# Reading an interface: a small protein on a bacterial helical domain

The target is a bacterial transcriptional activator domain-containing protein, or one domain of it.

Target sequence: MTRAELVQAIDVALAGRWDDAHTIVQRDEADEHAALVHGLLHEIEGDRANAAYWYRRAGRSPSGDDPRAELERLRESLAD

Its site is built mostly from helices, with a loop at G46 and D47. Three features stand out: acids (D19, E45, D47), histidines (H22, H38, H42) and a patch around A49, N50, Y53 and W54. The binder is a 77-residue minibinder that meets them mainly through strands 1 and 3, with R26 on strand 2.

Starting binder: SDEEEFKVKYVDFFIDEEGRRMVGIRVRFKGRRYRAYVRLDENGEVVVTVDADEEIARIIVRLLREKIREAVERLRQ

Predicted starting complex, target first:
């Protein structure tokens, strides 16, 4: 999954279009960044078991309590 | 009708922290979002839950019958 595709998924998620963001990140279940975004979407929606699965697939968990802030941080790192 | 206001938004496979294989189905029904989970119990029987009251949950399960069948096939692999 390209950096541009990941940034678009994050932008769609931050706009509140969570189902559309889900569809984008599901295209590449093996990409570690896509898996992290996938987990954050489930966390936003309160699906903690599903989120935990995707964080395990990503190889890391977000460090903060605010999944939207984590999405913003990831977007910033990918845009650099 | 119920079908006119019903859409499947996405289907997601995951494994919970207890190792249970799960299929999550996100739906929109009459302007609201619901989440269904499909799993197999220890006897191999299908368990479906929906985050809705019993009346709405029954309608959603009926509308999801094909998706549930597909989920069960995946879970039995």
């Amino acid at each position: 999954m390209t950096r541009a595709e990941l940034v678009q998924a994050i932008d769609v998620a931050l706009a509140g279009r969570w189902d559309d963001a889900h569809t984008i990140v599901q295209r590449d279940e093996a990409d570690e960044h896509a898996a992290l975004v996938h987990g954050l979407l489930h966390e936003i929606e309160g699906d903690r078991a599903n989120a935990a699965y995707w964080y395990r697939r990503a190889g890391r968990s977000p460090s903060g309590d605010d999944p939207r802030a984590e999405l913003e941080r990831l977007r910033e790192s990918l845009a650099d | 009708s119920d079908e006119e206001e019903f859409k499947v938004k996405y289907v997601d496979f995951f494994i919970d922290e207890e190792g249970r294989r799960m299929v999550g189905i996100r739906v929109r029904f009459k302007g609201r979002r619901y989440r269904a989970y499909v799993r197999l119990d220890e006897n191999g029987e299908v368990v479906v839950t929906v985050d809705a009251d019993e009346e709405i949950a029954r309608i959603i399960v009926r509308l999801l019958r094909e998706k549930i069948r597909e989920a069960v096939e995946r879970l039995r692999q």

All structures and outcomes here are what a prediction model expects, not measurements, and real binding may differ. Each candidate modifies the current lead, and replaces it only if predicted to be better.

## 1. D12->Q with R35->H

Q: On the binder's first strand, D12 hydrogen-bonds to target H38, H42 and N50. On strand 3, R35 bonds to the backbone of E45, and packs against and forms a salt bridge with D47. Is it correct to say that the D12->Q, R35->H variant outperforms the current lead in binding the target?

A: Incorrect; it is predicted to underperform by a wide margin, and the lead stays. The model finds no trustworthy placement for either new side chain. Glutamine lacks aspartate's negative charge, which may matter beside two histidines, but the two substitutions cannot be separated.

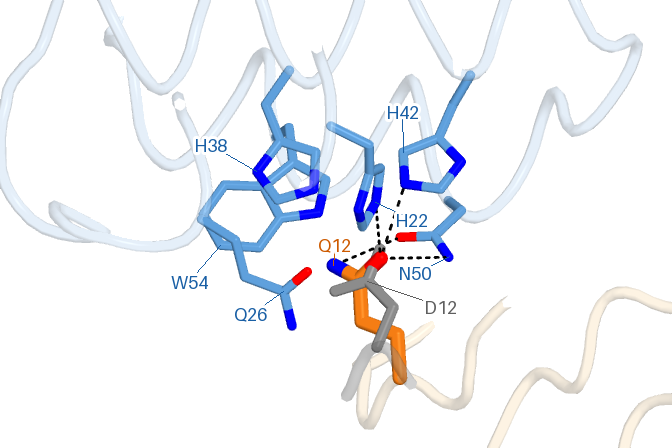
Close-up of D12->Q, old side chain gray, new one orange and target residues blue, including H38, H42 and N50. The close-ups each come from a single predicted structure, whose polar contacts are dashed; only those that persist from model to model count as bonds in the text.

## 2. R33->K with Y37->F

Q: Both residues are on strand 3. R33 forms salt bridges with D19 and E45, while Y37 hydrogen-bonds to D47 and packs against it. Is this pair expected to be affinity-enhancing or affinity-reducing?

A: Expected to be strongly reducing, so the lead is unchanged. The predicted complex loses its definition, leaving no new contacts to read. Lysine keeps the positive charge, but phenylalanine cannot hydrogen-bond to D47 through its side chain; that loss may contribute.

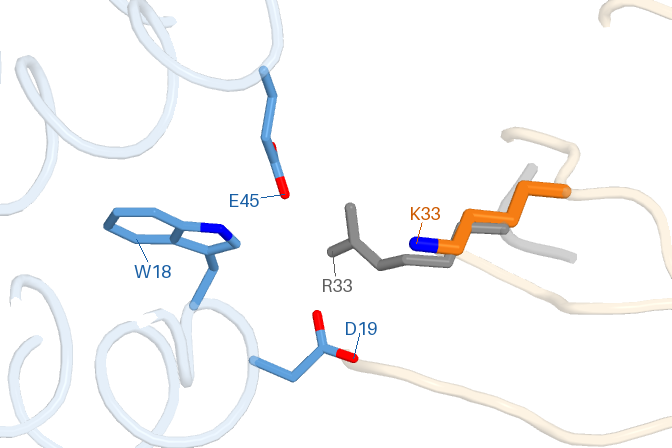
Close-up of R33->K with target residues W18, D19 and E45.

## 3. Y10->R with D12->S

Q: Y10 packs against D19, H22 and H42, and its strand neighbor D12 bonds to H38, H42 and N50. Is the interaction with the target likely to be reinforced by these substitutions?

A: No, likely undermined, and badly. The lead stands, since the model cannot place this variant with confidence. Serine is polar but small and uncharged, so it probably replaces aspartate poorly near the histidines. How much Y10->R adds is unknown.

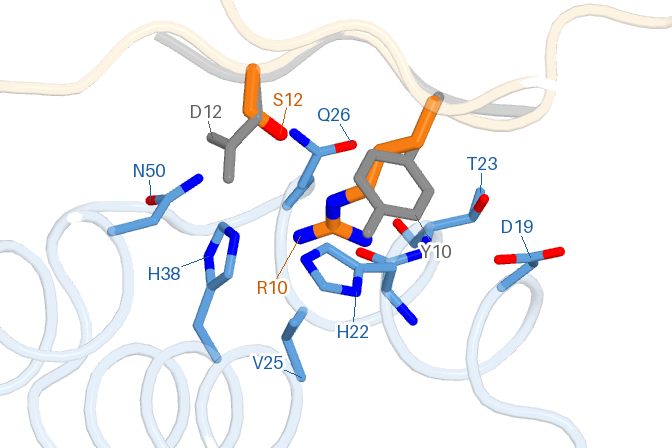
Close-up of Y10->R and D12->S, laid onto the earlier design's pose, with target residues including D19, H22, H38 and N50.

## 4. F14->H with R33->H

Q: F14, on strand 1, packs against A49, N50 and Y53. R33 holds its salt bridges to D19 and E45. Could you give a verdict on this pair: a help, a hindrance, or neither for binding the target?

A: A hindrance, and a large one by prediction; the lead is kept. No dependable contacts emerge for either histidine. Histidine is more polar than phenylalanine and a less dependable positive charge than arginine, so either change could plausibly hurt.

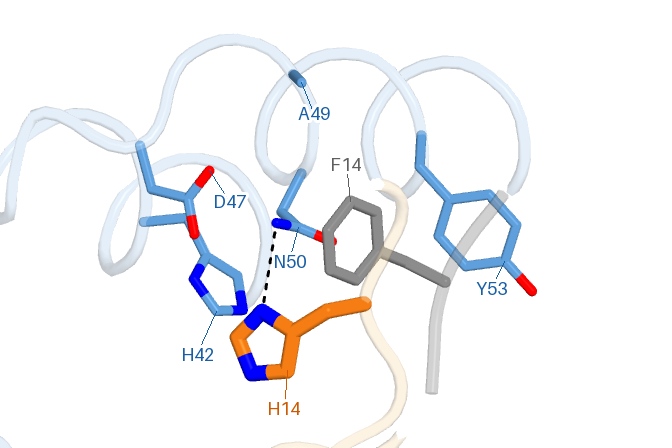
Close-up of F14->H with target residues including A49, N50 and Y53.

## 5. F14->V

Q: Here F14 changes alone, with the same partners: A49, N50 and Y53. Does F14->V reduce binding to the target?

A: Yes, it is predicted to reduce it greatly, and the lead remains. The modelled interface becomes unreliable. With no second substitution to blame, the effect belongs to position 14. Valine is greasy but smaller and not aromatic, so it probably fills the space beside Y53 less well.

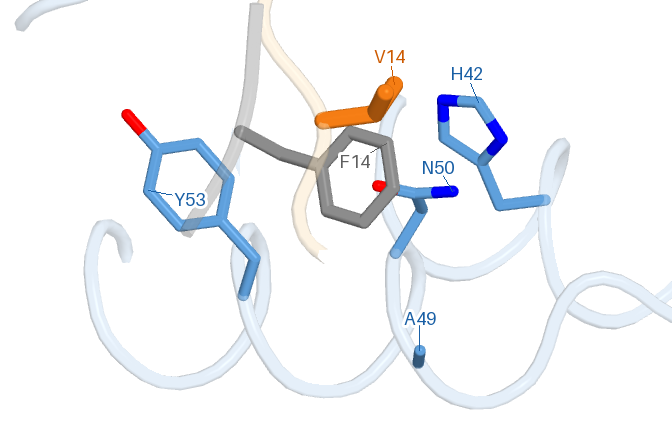
Close-up of F14->V with target residues H42, A49, N50 and Y53.

## 6. K9->L

Q: K9, near the start of strand 1, packs against the acid D19. Is it correct to say that the K9->L variant outperforms the current lead?

A: Incorrect; predicted performance is on par, and the lead is not replaced. L9 still packs against D19. Elsewhere D12 gains a hydrogen bond to W54, while Y37 no longer packs against D47. The preserved contact with D19 may explain why so little changes.

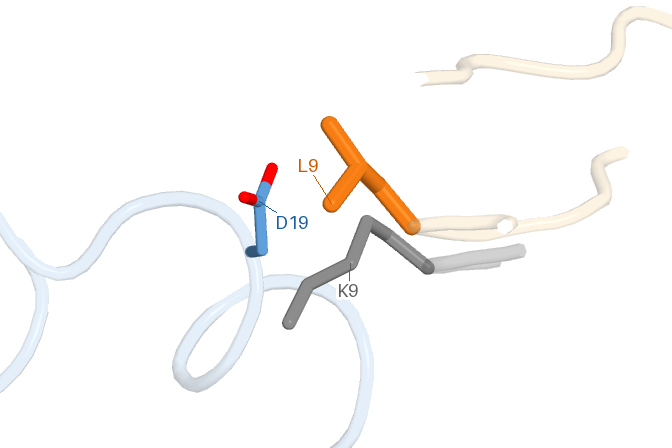
Close-up of K9->L beside target residue D19.

## 7. R26->M with Y37->H

Q: R26, on strand 2, forms a salt bridge with E45. Y37 hydrogen-bonds to D47 and packs against it. Is this pair expected to be affinity-enhancing or affinity-reducing?

A: Expected to be enhancing, so M26 and H37 enter the current lead. M26 makes only marginal contact with D19 and E45, and H37 keeps the hydrogen bond to D47 without the packing. On paper the contacts shrink, so they do not explain the gain, nor show which substitution brings it.

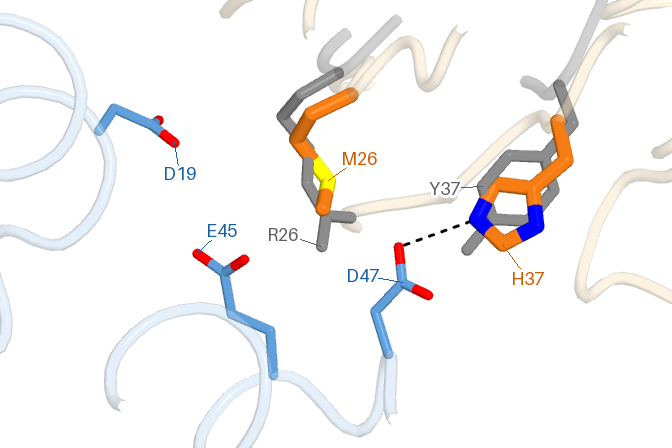
Close-up of R26->M and Y37->H with target residues D19, E45 and D47.

## 8. V11->H with R35->N

Q: V11 uses its backbone to hydrogen-bond to Q26. In the current lead, R35 bonds to the backbone of E45 and G46, and packs against and forms a salt bridge with D47. Is the interaction with the target likely to be reinforced by this pair?

A: Yes, likely reinforced, and both substitutions are carried forward. H11 keeps the backbone bond to Q26. N35 keeps a bond to the backbone of E45 and packs against D47. Y10 now packs against E45 and H37 against D47, but E17 loses A52 and R33 loses both salt bridges. Asparagine, being polar, can plausibly preserve the bond without arginine's charge; the net gain is otherwise unexplained.

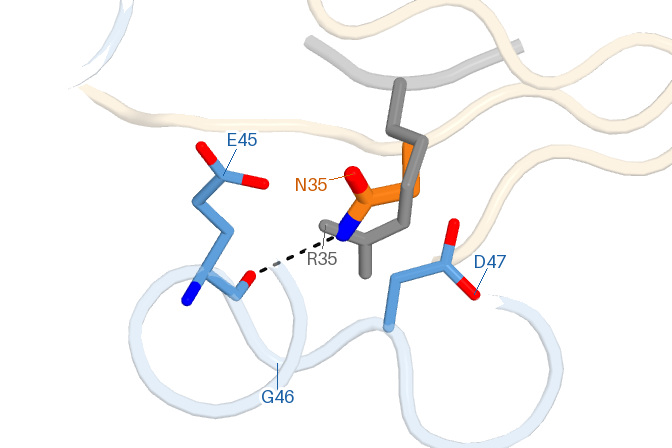
Close-up of R35->N with target residues E45, G46 and D47.

## 9. N35->R with H37->Y

Q: This candidate restores the starting residues at two strand 3 positions. N35 bonds to the backbone of E45 and packs against D47; H37 hydrogen-bonds to D47 and packs against it. What is your verdict: a help, a hindrance, or neither?

A: A hindrance, with a large predicted loss; N35 and H37 stay. The model commits to no clear arrangement. Arginine could pair with D47, so charge attraction alone evidently does not settle this position, and the share of each reversal is unknown.

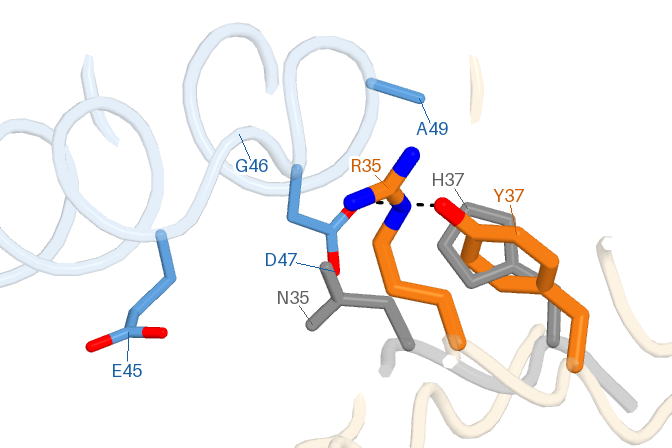
Close-up of N35->R and H37->Y with target residues E45, G46, D47 and A49.

## 10. F13->M with D16->L

Q: These strand 1 residues sit at the edge of the contact: F13 only grazes Y53 and W54, and D16 only grazes R56. Does the pair reduce binding to the target?

A: Yes, it is predicted to reduce it heavily, so the lead holds. No reliable interface remains to inspect. Leucine removes a negative charge near R56, and methionine removes an aromatic ring; either might matter, despite the slight contacts.

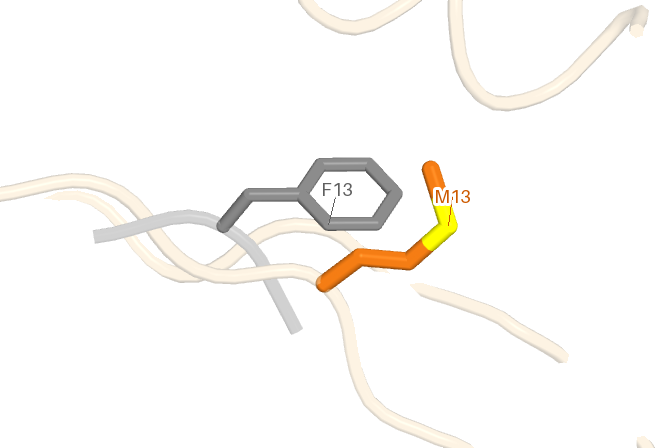
Close-up of F13->M, where no target residue is close enough to be drawn.

## 11. F14->Y with R58->E

Q: F14 packs against A49, N50 and Y53, while R58, on the binder's helix, has no steady target contact. Is it correct to say that this variant outperforms the current lead?

A: Incorrect; it is predicted to underperform by far, and the lead is retained. Yet Y14 keeps all three of F14's contacts, and E58 touches nothing steadily. E17 gains packing against A52, and Y10 loses E45. These contacts do not account for so large a drop.

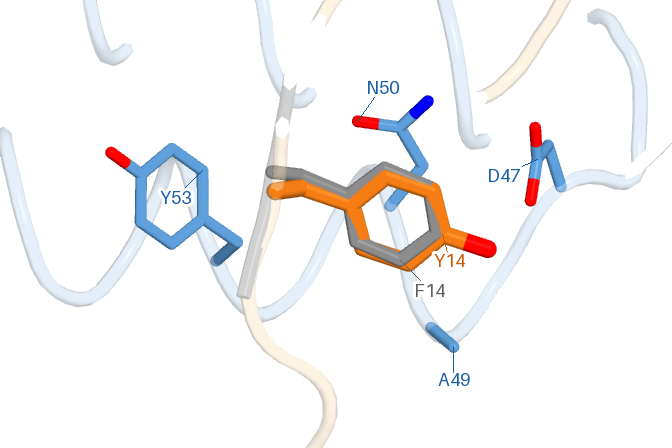
Close-up of F14->Y with target residues D47, A49, N50 and Y53.

## 12. M22->L

Q: M22 lies on strand 2 with no steady target contact, and it changes alone. Is M22->L expected to be affinity-enhancing or affinity-reducing?

A: Expected to be strongly reducing; M22 stays. The model loses confidence in how the partners fit together. Since M22 does not touch the target, contacts cannot explain this. Leucine's different shape may disturb the binder itself, but that is a guess.

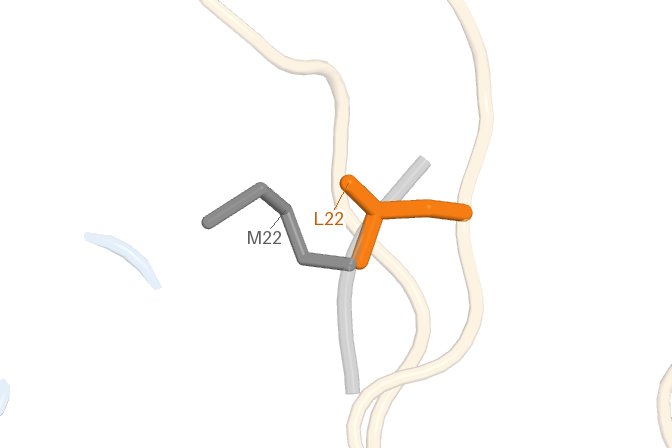
Close-up of M22->L, where no target residue is close enough to be drawn.

## 13. Y10->R with D16->T

Q: In the current lead, Y10 packs against D19, H22, H42 and E45, and hydrogen-bonds to E45. D16 only skims R56. Is the interaction likely to be reinforced by this pair?

A: No, likely undermined, again by a large margin, and the lead is unchanged. R10 does find partners: salt bridges to D19 and E45, a hydrogen bond to H22, and packing against D19 and H22. T16 still only skims R56. However, H11 loses its backbone bond to Q26, a possible cost that the new salt bridges do not repay.

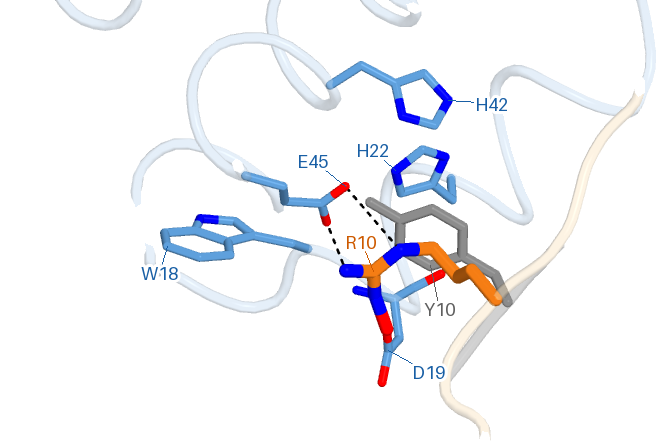
Close-up of Y10->R with target residues W18, D19, H22, H42 and E45.

## 14. I15->F

Q: I15, on strand 1, packs against Y53, and its backbone hydrogen-bonds to R56. Could you give a verdict on I15->F alone: a help, a hindrance, or neither?

A: A hindrance, and a severe one by prediction; I15 remains. The modelled pose can no longer be trusted. Phenylalanine is also greasy, so the likelier problem is its larger size.

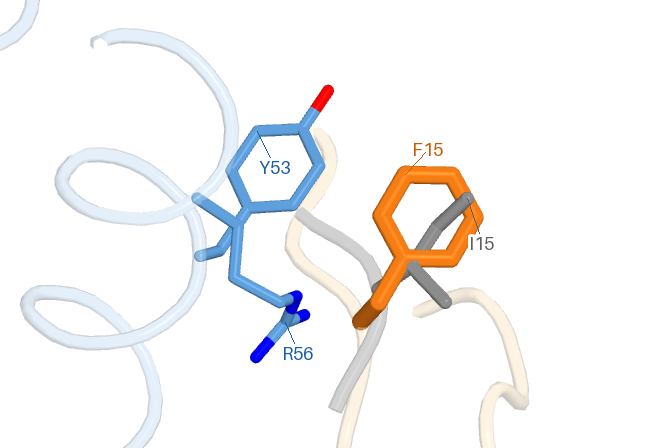
Close-up of I15->F, laid onto the earlier design's pose, with target residues Y53 and R56.

## 15. E70->P

Q: E70 is on the binder's helix, with no steady target contact. Proline usually fits poorly within helices. Does E70->P reduce binding to the target?

A: No, it is predicted to increase it, and P70 joins the current lead. P70 itself still has no steady target contact. Elsewhere, D12 packs against H38, M26 packs against E45 and R33 regains its salt bridge with D19, while Y10 loses E45. The regained charge pairing may help, but how a distant proline brings it about is unclear.

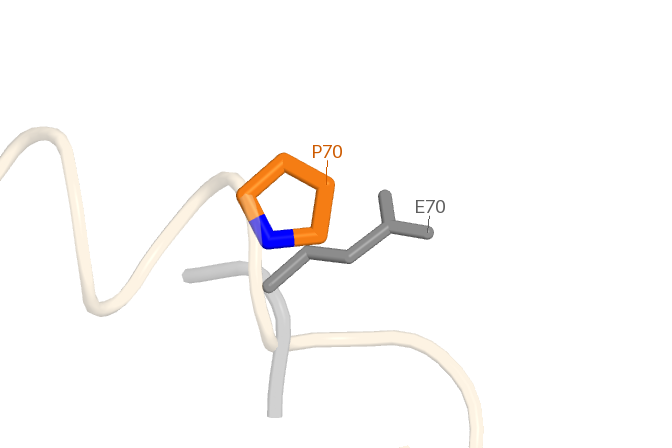
Close-up of E70->P, where no target residue is close enough to be drawn.

## 16. V8->I with Y10->N

Q: V8, on strand 1, has no steady target contact. Y10 now packs against D19 and H22. Is it correct to say that this variant outperforms the current lead?

A: Correct; it is predicted to outperform it, and both substitutions are adopted. N10 hydrogen-bonds to D19 and packs against H22, while I8 still has no steady target contact. A small polar side chain may suit the acid D19 well, though any share due to I8 is unresolved.

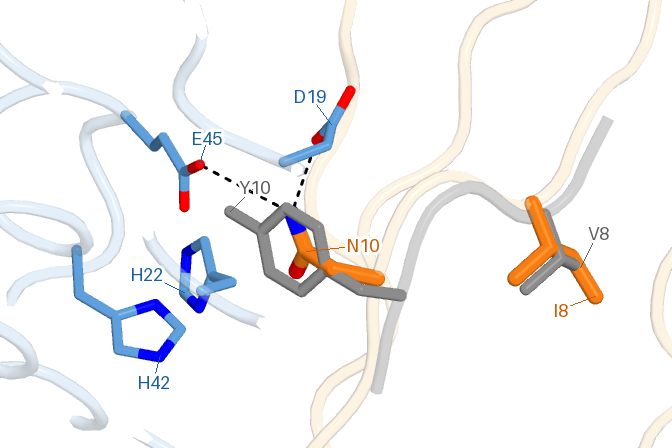
Close-up of V8->I and Y10->N with target residues D19, H22, H42 and E45.

## 17. N10->Y with N35->E

Q: N10 hydrogen-bonds to D19 and packs against H22. N35 bonds to the backbone of E45 and packs against D47. Is this pair expected to be affinity-enhancing or affinity-reducing?

A: Expected to be strongly reducing, so N10 and N35 stay. No credible set of contacts is predicted. Glutamate would place a negative charge near the acids E45 and D47, where repulsion is likely, but the return of Y10 may also contribute.

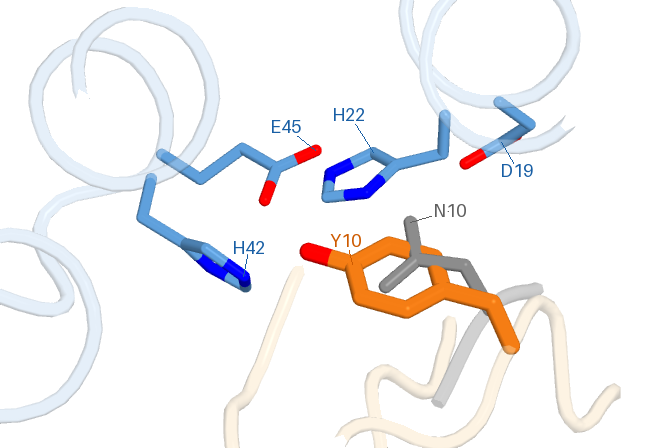
Close-up of N10->Y, laid onto the earlier design's pose, with target residues D19, H22, H42 and E45.

## The final design

The overall best is the lead from candidate 16, carrying I8, N10, H11, M26, N35, H37 and P70. It is predicted to be far better than the starting binder, with a confident modelled interface.

Final sequence: SDEEEFKIKNHDFFIDEEGRRMVGIMVRFKGRRYNAHVRLDENGEVVVTVDADEEIARIIVRLLREKIRPAVERLRQ

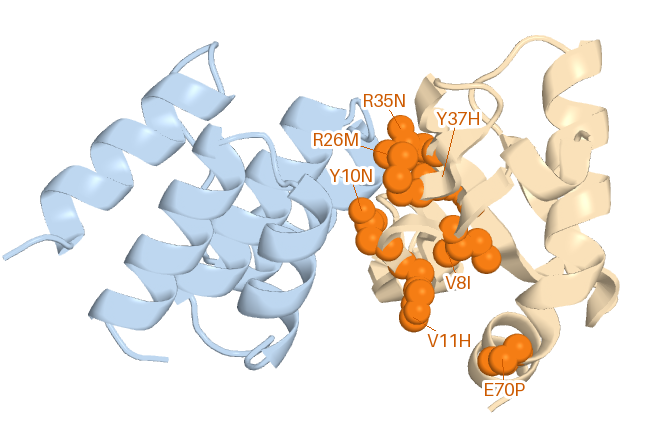
The whole final complex, target pale blue and binder pale orange, with the side chains that differ from the start shown as orange spheres.

## What does this target want from a binder?

Q: Which positions carry the interface, and what do they need?

A: The predictions favor a compact aromatic at 14, against A49, N50 and Y53. Phenylalanine does best: valine alone costs dearly, while histidine and tyrosine fail in company. Position 15 favors isoleucine over bulkier phenylalanine, beside Y53.

Position 12 favors aspartate, which meets H38, H42, N50 and W54; glutamine and serine both fail, though always with a partner change. Position 33 favors arginine, near W18 and D19, with the same caution about lysine and histidine.

Near the acids, more positive charge is not automatically better. Asparagine is favored at 10, by D19 and H22, and at 35, by E45 and D47. Histidine is favored at 37, where it bonds to D47. All three arrived alongside other substitutions, so their separate worth is unproven. Position 9 tolerates leucine as well as lysine.

Q: And what should be avoided?

A: The predictions advise against shrinking F14, enlarging I15, or placing glutamate at 35 near the target's acids. They also warn against treating residues outside the interface as free to change: M22->L alone is harmful, while E70->P alone helps, and neither touches the target steadily. Counting contacts is not enough, either: R10 gains salt bridges and its variant still falls far behind.